The target is the helix-hairpin-helix DNA-binding motif class 1 domain-containing protein from Moraxella lincolnii.

Target sequence: MVVIIATINAMLTYTPLMLTSLLKSDCMQYDEQHRPMVNINRADEATLTTLEGIGSSKAQAIILYREMFGGFANVDELAKVKGIGQKTVDNNRDRLSVID

Starting nanobody, numbered sequentially: EVQLVESGGGLVQPGGSLRLSCAASGFSDSISILAWFRQAPGKEREGVSGILESIGITYYADSVKGRFTISSDNAKNTVYLQMNSLRPEDTAVYYCARIEIPEDDKHISRYPIYWGKGTLVTVSS

A model of the two together, with the target as the first chain:
Amino acid sequence: MVVIIATINAMLTYTPLMLTSLLKSDCMQYDEQHRPMVNINRADEATLTTLEGIGSSKAQAIILYREMFGGFANVDELAKVKGIGQKTVDNNRDRLSVID
Amino acid sequence: EVQLVESGGGLVQPGGSLRLSCAASGFSDSISILAWFRQAPGKEREGVSGILESIGITYYADSVKGRFTISSDNAKNTVYLQMNSLRPEDTAVYYCARIEIPEDDKHISRYPIYWGKGTLVTVSS
């Protein structure tokens, strides 16, 4: 009990860098283990907005693009949507798909 | 009752211009995507141009970029396609389409698409 409490207290008193690393690790594990892939050819607006840097307007633009052109052939084509650049695609690459 | 009515098709010589109109009626206040598609004889229907009115984003097929311009008039519930420098390969039936995204249920994965009956554009000498 005491050793466990001391370990928890040390984590809570860590520098901002240590706390940030812990939070990033949790988010990355959560994203990899618990957040499903987003099929940009099928996902609804709400699901699309779970992508980093994708708000409601950009999600609607994604939907317009895929309906106009029969879908995205690959995840990099997401950068053809106005307001979405390659950096946004790269930042979300772990979650993007064009096939279920 | 939901209706999309296209007009403005016809016969034009190569290099000519036409302006298509699509008047919509009976639609709710949902966010909508307005688009033009075309289908030439023996070919699949293809997207030509689209507009998302709420944010003013437009798209064009590569084959029509620089020649076609999509625009809309929200007060008249009408979308237009200005077609310039027409070529014989632009000959097709042109369809207006409206894709609705319901404001109160954005978790719908399949959005309703409403189609007009089409208007014929013929580009020939």
């Amino acid at each position: 009990m005491v050793v466990i409490i001391a370990t928890i207290n040390a984590m809570l008193t860590y520098t901002p860098l240590m706390l940030t690393s812990l939070l990033k690790s949790d988010c990355m594990q959560y994203d990899e283990q618990h957040r499903p892939m987003v099929n940009i050819n099928r996902a609804d607006e709400a699901t699309l907005t779970t992508l980093e840097g994708i708000g409601s307007s950009k999600a609607q633009a994604i939907i317009l693009y895929r309906e106009m052109f029969g879908g995205f052939a690959n995840v990099d084509e997401l950068a053809k949507v106005k307001g979405i650049g390659q950096k946004t695609v790269d930042n979300n690459r772990d979650r993007l798909s064009v096939i279920d | 009752e939901v209706q999309l009515v296209e007009s403005g098709g016809g016969l034009v010589q190569p290099g000519g211009s036409l302006r298509l109109s699509c008047a919509a009626s009976g639609f709710s206040d949902s966010i909508s995507i307005l688009a033009w598609f075309r289908q030439a004889p023996g070919k699949e229907r293809e997207g030509v141009s689209g507009i998302l009115e709420s944010i003013g984003i437009t798209y064009y097929a590569d084959s029509v970029k620089g020649r076609f311009t999509i625009s809309s008039d929200n007060a008249k519930n009408t979308v237009y396609l200005q077609m310039n420098s027409l070529r014989p390969e632009d000959t097709a039936v042109y369809y207006c389409a409206r894709i609705e995204i319901p404001e109160d249920d954005k978790h719908i994965s399949r959005y309703p698409i409403y189609w007009g009956k089409g208007t014929l554009v013929t580009v020939s000498s």

Every structure and outcome here comes from computation, with nothing measured in an assay.

Does I33V+Y59H tighten or loosen the modelled complex? It loosens it greatly, so the starting design remains the incumbent, the best so far. In CDR1, I33 lies against target I63 and L64. In CDR2, Y59 nestles among target L64, Y65, F69 and V81 and hydrogen bonds to the backbone of K82. The variant has no reliable placement, perhaps because a shorter valine and a more polar histidine cover this greasy surface poorly.

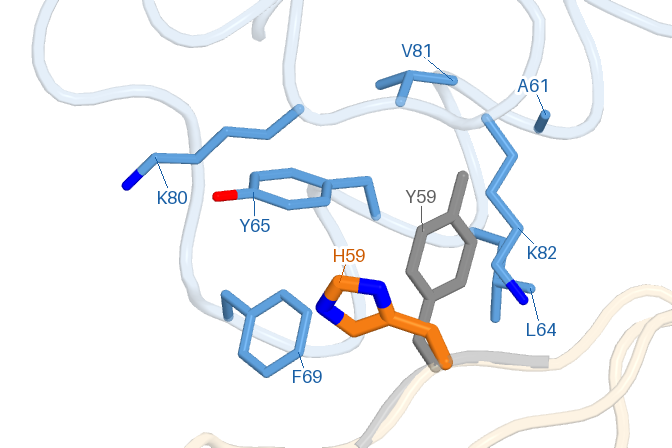
Y59H laid onto the starting pose near target L64, Y65 and F69, with the old side chain gray, the new one orange and the target's residues blue. In every panel, a dashed line is a polar contact in that particular model; the text counts only contacts that most of the models share.

Is G50N+L52V+I99R+I101L a stronger predicted binder than the incumbent? No, weaker. The incumbent's L52 rests on target Q60 and A61, I99 on E67, and I101 on Q60 and I63. Arginine could in principle pair with E67, but the model cannot dock the variant convincingly, and no single change can be blamed.

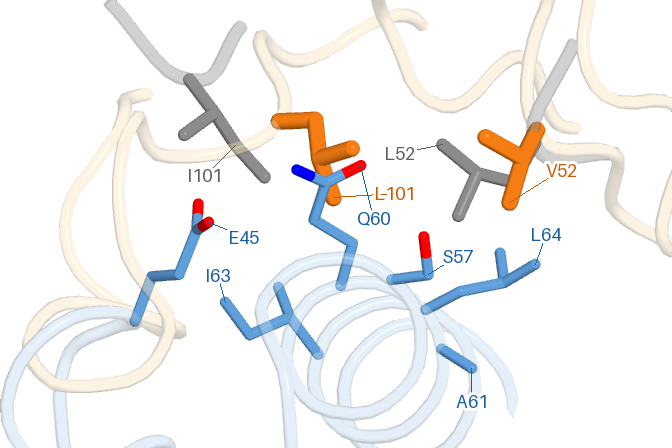
I101L and L52V laid onto the incumbent's pose near target Q60, A61 and I63.

Would dropping K106S+I108Y mean missing a better predicted binder? No, computed binding declines. CDR3's K106 forms a salt bridge with target E45, whereas serine only grazes D44 and A46. The new Y108 merely brushes target R42 and D44. Binder S54 gains a hydrogen bond to target Q60, which apparently does not make up for the lost charge pair and for Y59 leaving target V81.

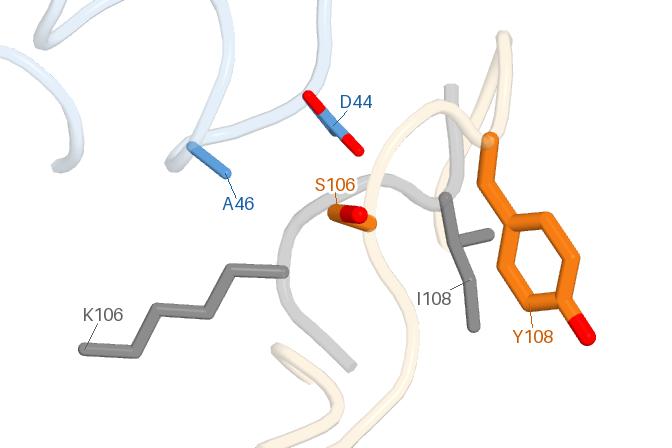
K106S and I108Y near target D44 and A46, with the old binder laid onto the new pose.

Does G50F+L52N+I55S+Y59H improve predicted affinity? No, it is far poorer. L52, I55 and Y59, which meet the target from S57 to F69, all become more polar, while a bulky ring replaces a glycine beside target L64 and M68. No dependable pose emerges. Lost hydrophobic contact and crowding are both plausible causes.

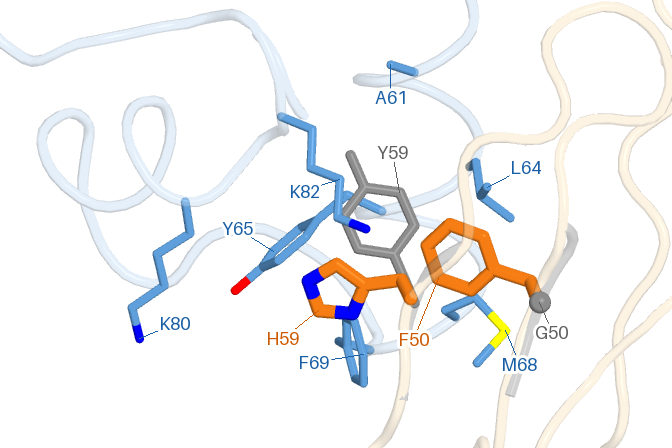
Y59H and G50F laid onto the incumbent's pose near target L64, Y65, M68 and F69.

Is L52W+K106S+H107G+Y111V expected to bind at least as well as the incumbent? No, it falls far short, and its placement is uncertain. Besides enlarging residue 52, it removes the lysine that pairs with target E45 and the tyrosine that lies on D44 and I63 and hydrogen bonds to E45's backbone. Stripping CDR3 this way could mask whatever tryptophan does in CDR2.

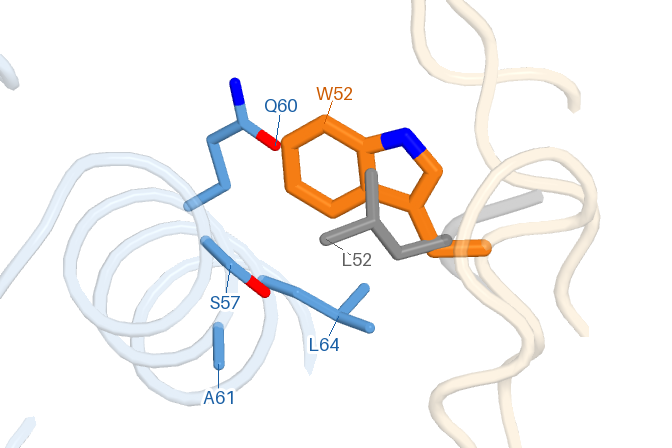
L52W beside target S57, Q60, A61 and L64.

In the model, does G50L+I55L tighten or loosen the complex? It loosens it sharply, leaving no trustworthy pose. I55L only reshapes a side chain touching target S57. G50L adds bulk where the binder already skims target L64 and M68, so crowding is a reasonable guess.

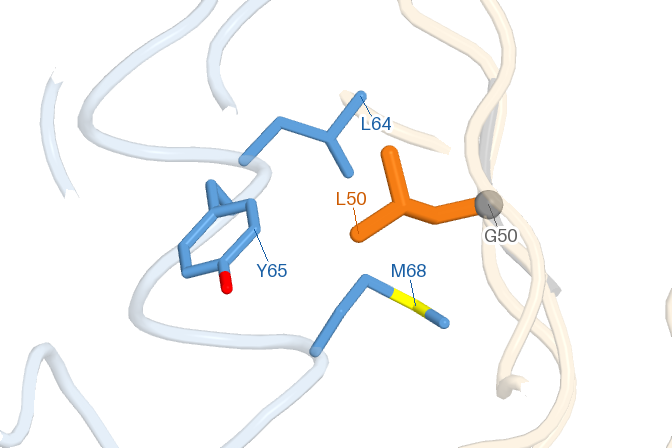
G50L laid onto the incumbent's pose near target L64, Y65 and M68.

Is I51M+L52W+I101R+E103H predicted to be the stronger binder? Yes, far stronger, and all four changes enter the new incumbent. W52 lies on target A61 and L64, where leucine met Q60 and A61; its broad ring probably suits this hydrophobic helix face. R101 keeps contact with target Q60, lets go of I63 and forms a salt bridge with E45. M51 and H103 make no lasting contact.

Elsewhere, binder A35 and I99 reach target M68, and framework D62 pairs with target K80, while contacts from binder I33, I55 and Y59 to target I63, S57 and V81, respectively, disappear. The credit belongs to the set.

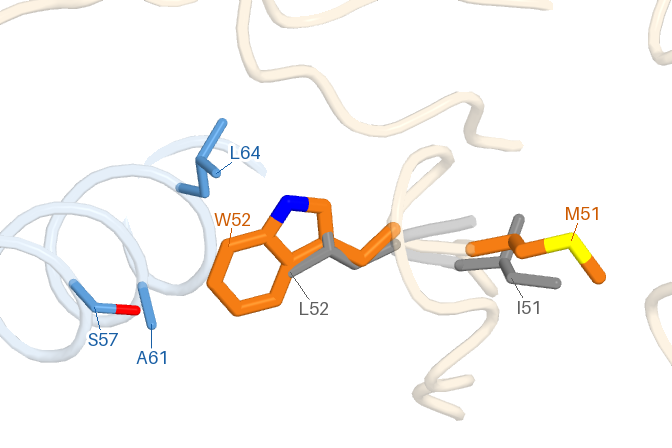
L52W and I51M near target S57, A61 and L64, with the old binder laid onto the new pose.

Would skipping I31L+R110Y+Y111W+I113G cost us a better predicted binder? No, modelled binding drops steeply. In this incumbent, R110 forms a salt bridge with target E67, and Y111 covers target I63 and L64 with a backbone hydrogen bond to E67. I31 and I113 are marginal contacts. Losing the charge and enlarging the ring may explain why the variant finds no convincing position.

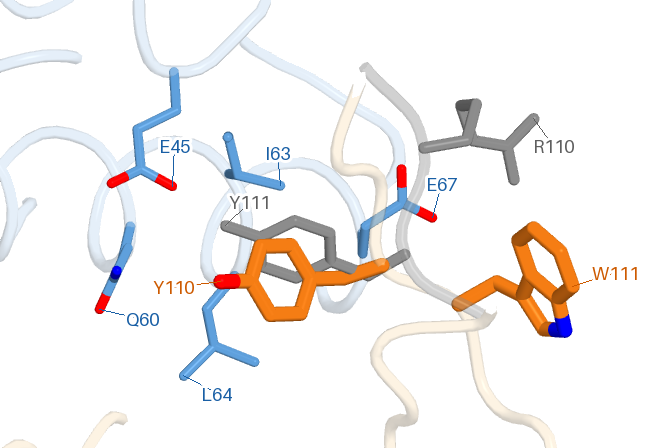
Y111W and R110Y near target I63, L64 and E67.

Does I31H+S32E+A35L+I57Q give better computed affinity? No, much poorer. H31 and E32 lose their predecessors' light touch on the target. L35 only skims target L64 and M68, although the smaller alanine sat against M68, and Q57 contacts target A61 instead of K82. Binder I33 and I99 lose hydrophobic contacts and D62 loses its salt bridge, suggesting a worse fit across the interface.

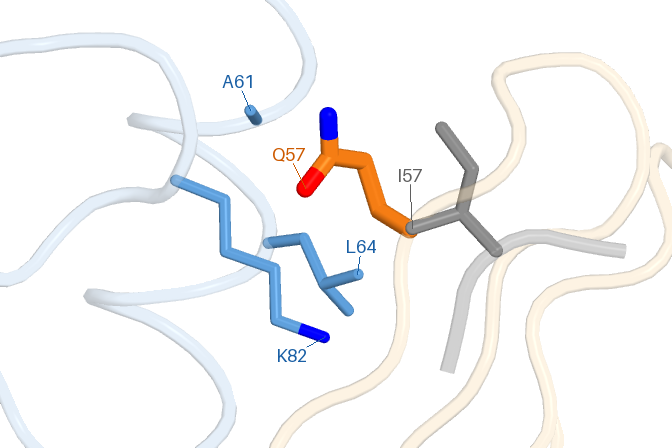
I57Q near target A61, L64 and K82, with the old binder laid onto the new pose.

Does Y111H+I113V at least match the incumbent's predicted binding? No, it misses by a wide margin, with no reliable pose. I113 hardly reaches target E67, which makes residue 111 the likelier cause: histidine offers target I63 and L64 a smaller, more polar ring.

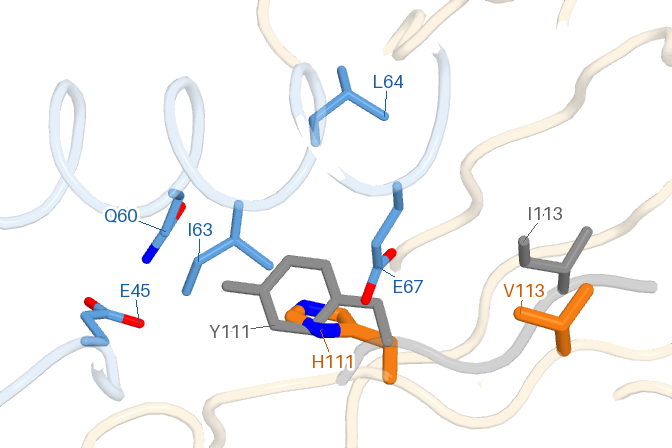
Y111H and I113V near target I63, L64 and E67.

Does I108S+Y111V tighten or loosen the computed complex? It loosens it greatly. Neither new residue holds on to the target, and the binder shifts. It picks up some contacts, but W52 leaves target L64, I57 leaves K82, and D62 leaves K80. I108 was only a glancing contact, so valine's failure to replace tyrosine on target I63 and L64 probably matters more.

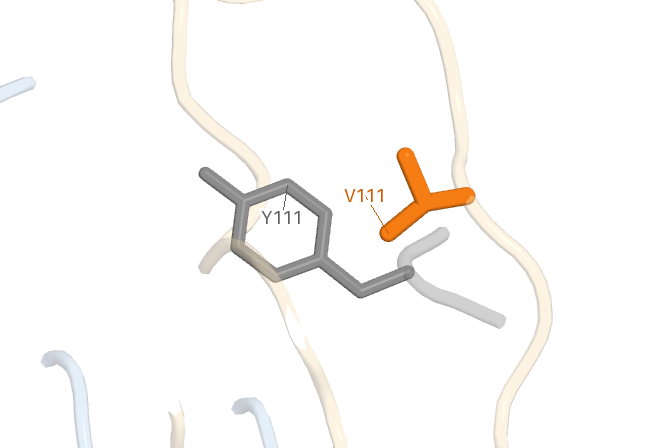
Y111V, with the old binder laid onto the new pose and no target residue close enough to draw.

Is I99R+R101T a stronger binder in the model? No, far weaker, and it cannot be placed with confidence. I99 sits against target L64, E67 and M68, a largely nonpolar spot where arginine's charge may be unwelcome. Threonine also gives up R101's salt bridge with target E45 and offers less surface to Q60.

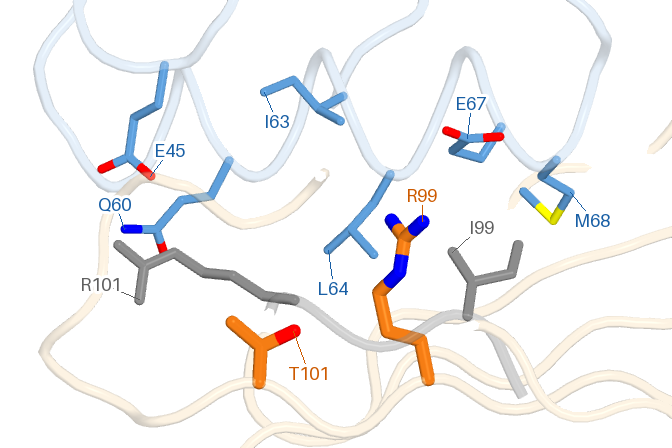
I99R and R101T near target E45, Q60, L64, E67 and M68.

Would leaving out I33F+R101I mean missing a better predicted binder? Yes, it is expected to bind better, and it becomes the incumbent. Where I33 touched only target L64, phenylalanine spans L64 and M68. Residue 101 returns to isoleucine, trading the salt bridge with target E45 for contact with L64 while keeping Q60. Extra hydrophobic coverage seems to outweigh that charge pair, though the two changes cannot be separated.

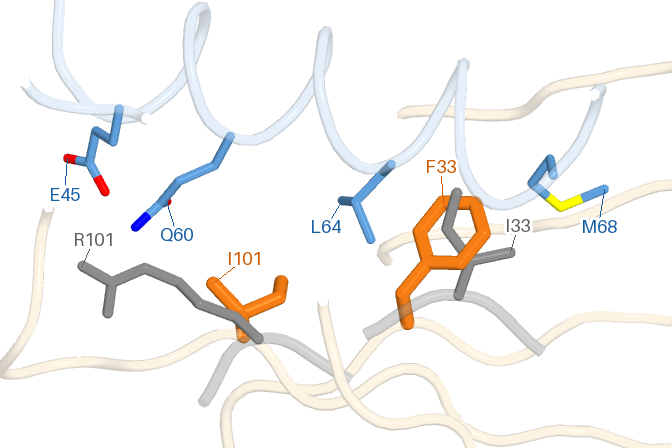
R101I and I33F near target E45, Q60, L64 and M68.

Does T58A+R110Y raise predicted affinity? No, it lowers it greatly. Residue 58 just brushes target K82 either way. Y110 still lies against target E67 but cannot form arginine's salt bridge, the likeliest source of the loss. Binder Y59 also leaves target L64 and moves its hydrogen bond from the backbone of A61 to that of K82.

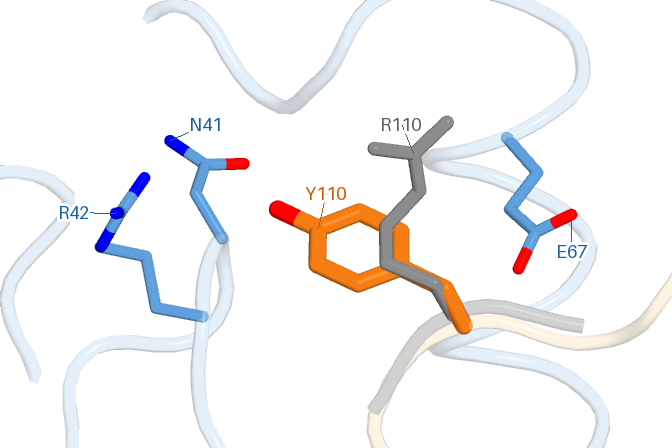
R110Y near target N41, R42 and E67.

Is F33G+G50A+I99V+S109K modelled to be at least as good as the incumbent? No, it falls far below. Glycine erases F33's contact with target L64 and M68, probably the main cost. A50 does reach target M68, V99 keeps L64, and K109 adds R42 to serine's contacts with D44 and R66. However, binder W52, I57 and D62 lose their hold on target Q60, K82 and K80, respectively.

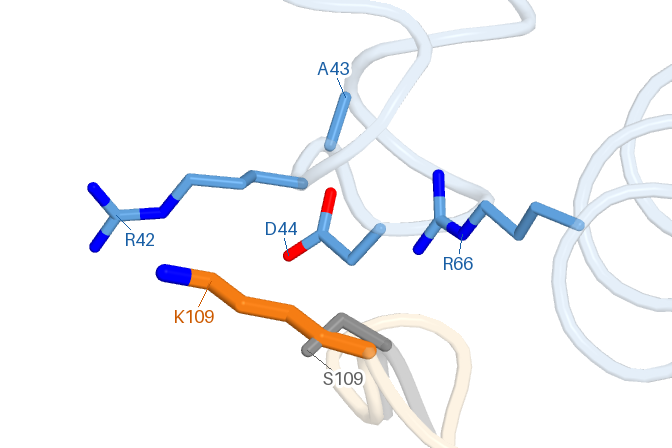
S109K near target R42, D44 and R66.

Does Y59M+I101L tighten or loosen the predicted complex? Neither; it is about the same, and the incumbent stays. M59 loses tyrosine's hydrogen bond to target A61 and its contact with V81, but lies against A61, L64, Y65 and F69. L101 meets target Q60 and L64 just as isoleucine does. Hydrophobic bulk seems to matter more here than exact shape.

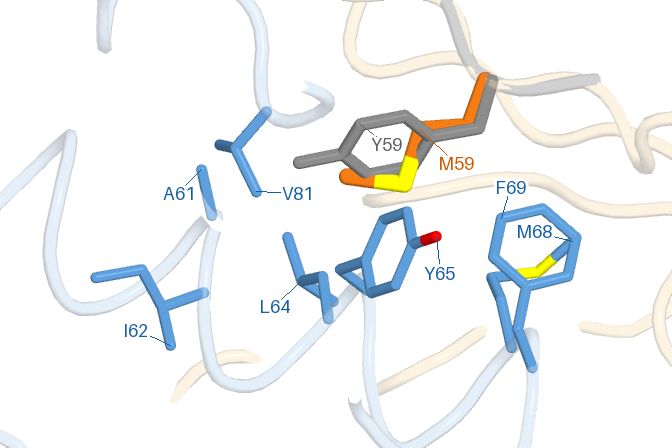
Y59M near target A61, L64, Y65, F69 and V81.

The best design overall carries I33F+I51M+L52W+E103H. It has a confidently modelled interface and is predicted to bind far better than the start.

Final sequence: EVQLVESGGGLVQPGGSLRLSCAASGFSDSISFLAWFRQAPGKEREGVSGMWESIGITYYADSVKGRFTISSDNAKNTVYLQMNSLRPEDTAVYYCARIEIPHDDKHISRYPIYWGKGTLVTVSS

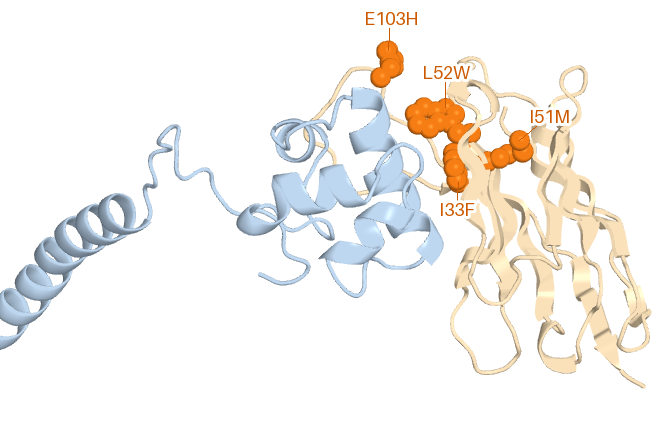
The final complex, with the target pale blue, the binder pale orange and the side chains that differ from the start as orange spheres.

The predictions favor a binder that covers the target's helix from Q60 to F69 with hydrophobic side chains, centered on L64. Binder F33, W52, Y59, I99, I101 and Y111 all touch that leucine, and F33 and framework F37 cover target M68. The favored choices are large aromatics at binder positions 33 and 52, tyrosine at 111, tyrosine or methionine at 59, and isoleucine at 57, 99 and 101, with leucine apparently acceptable at 101.

Around that core, the models favor binder R110 against target E67 and binder D62 against target K80, with K106 and S109 making backbone hydrogen bonds to target E45, A46 and R66. Variants fare worse when they shrink residue 33, put histidine at 59 or arginine at 99, enlarge G50, or replace K106, R110 or Y111. Each of those changes comes with others, so treat them as warnings rather than isolated effects.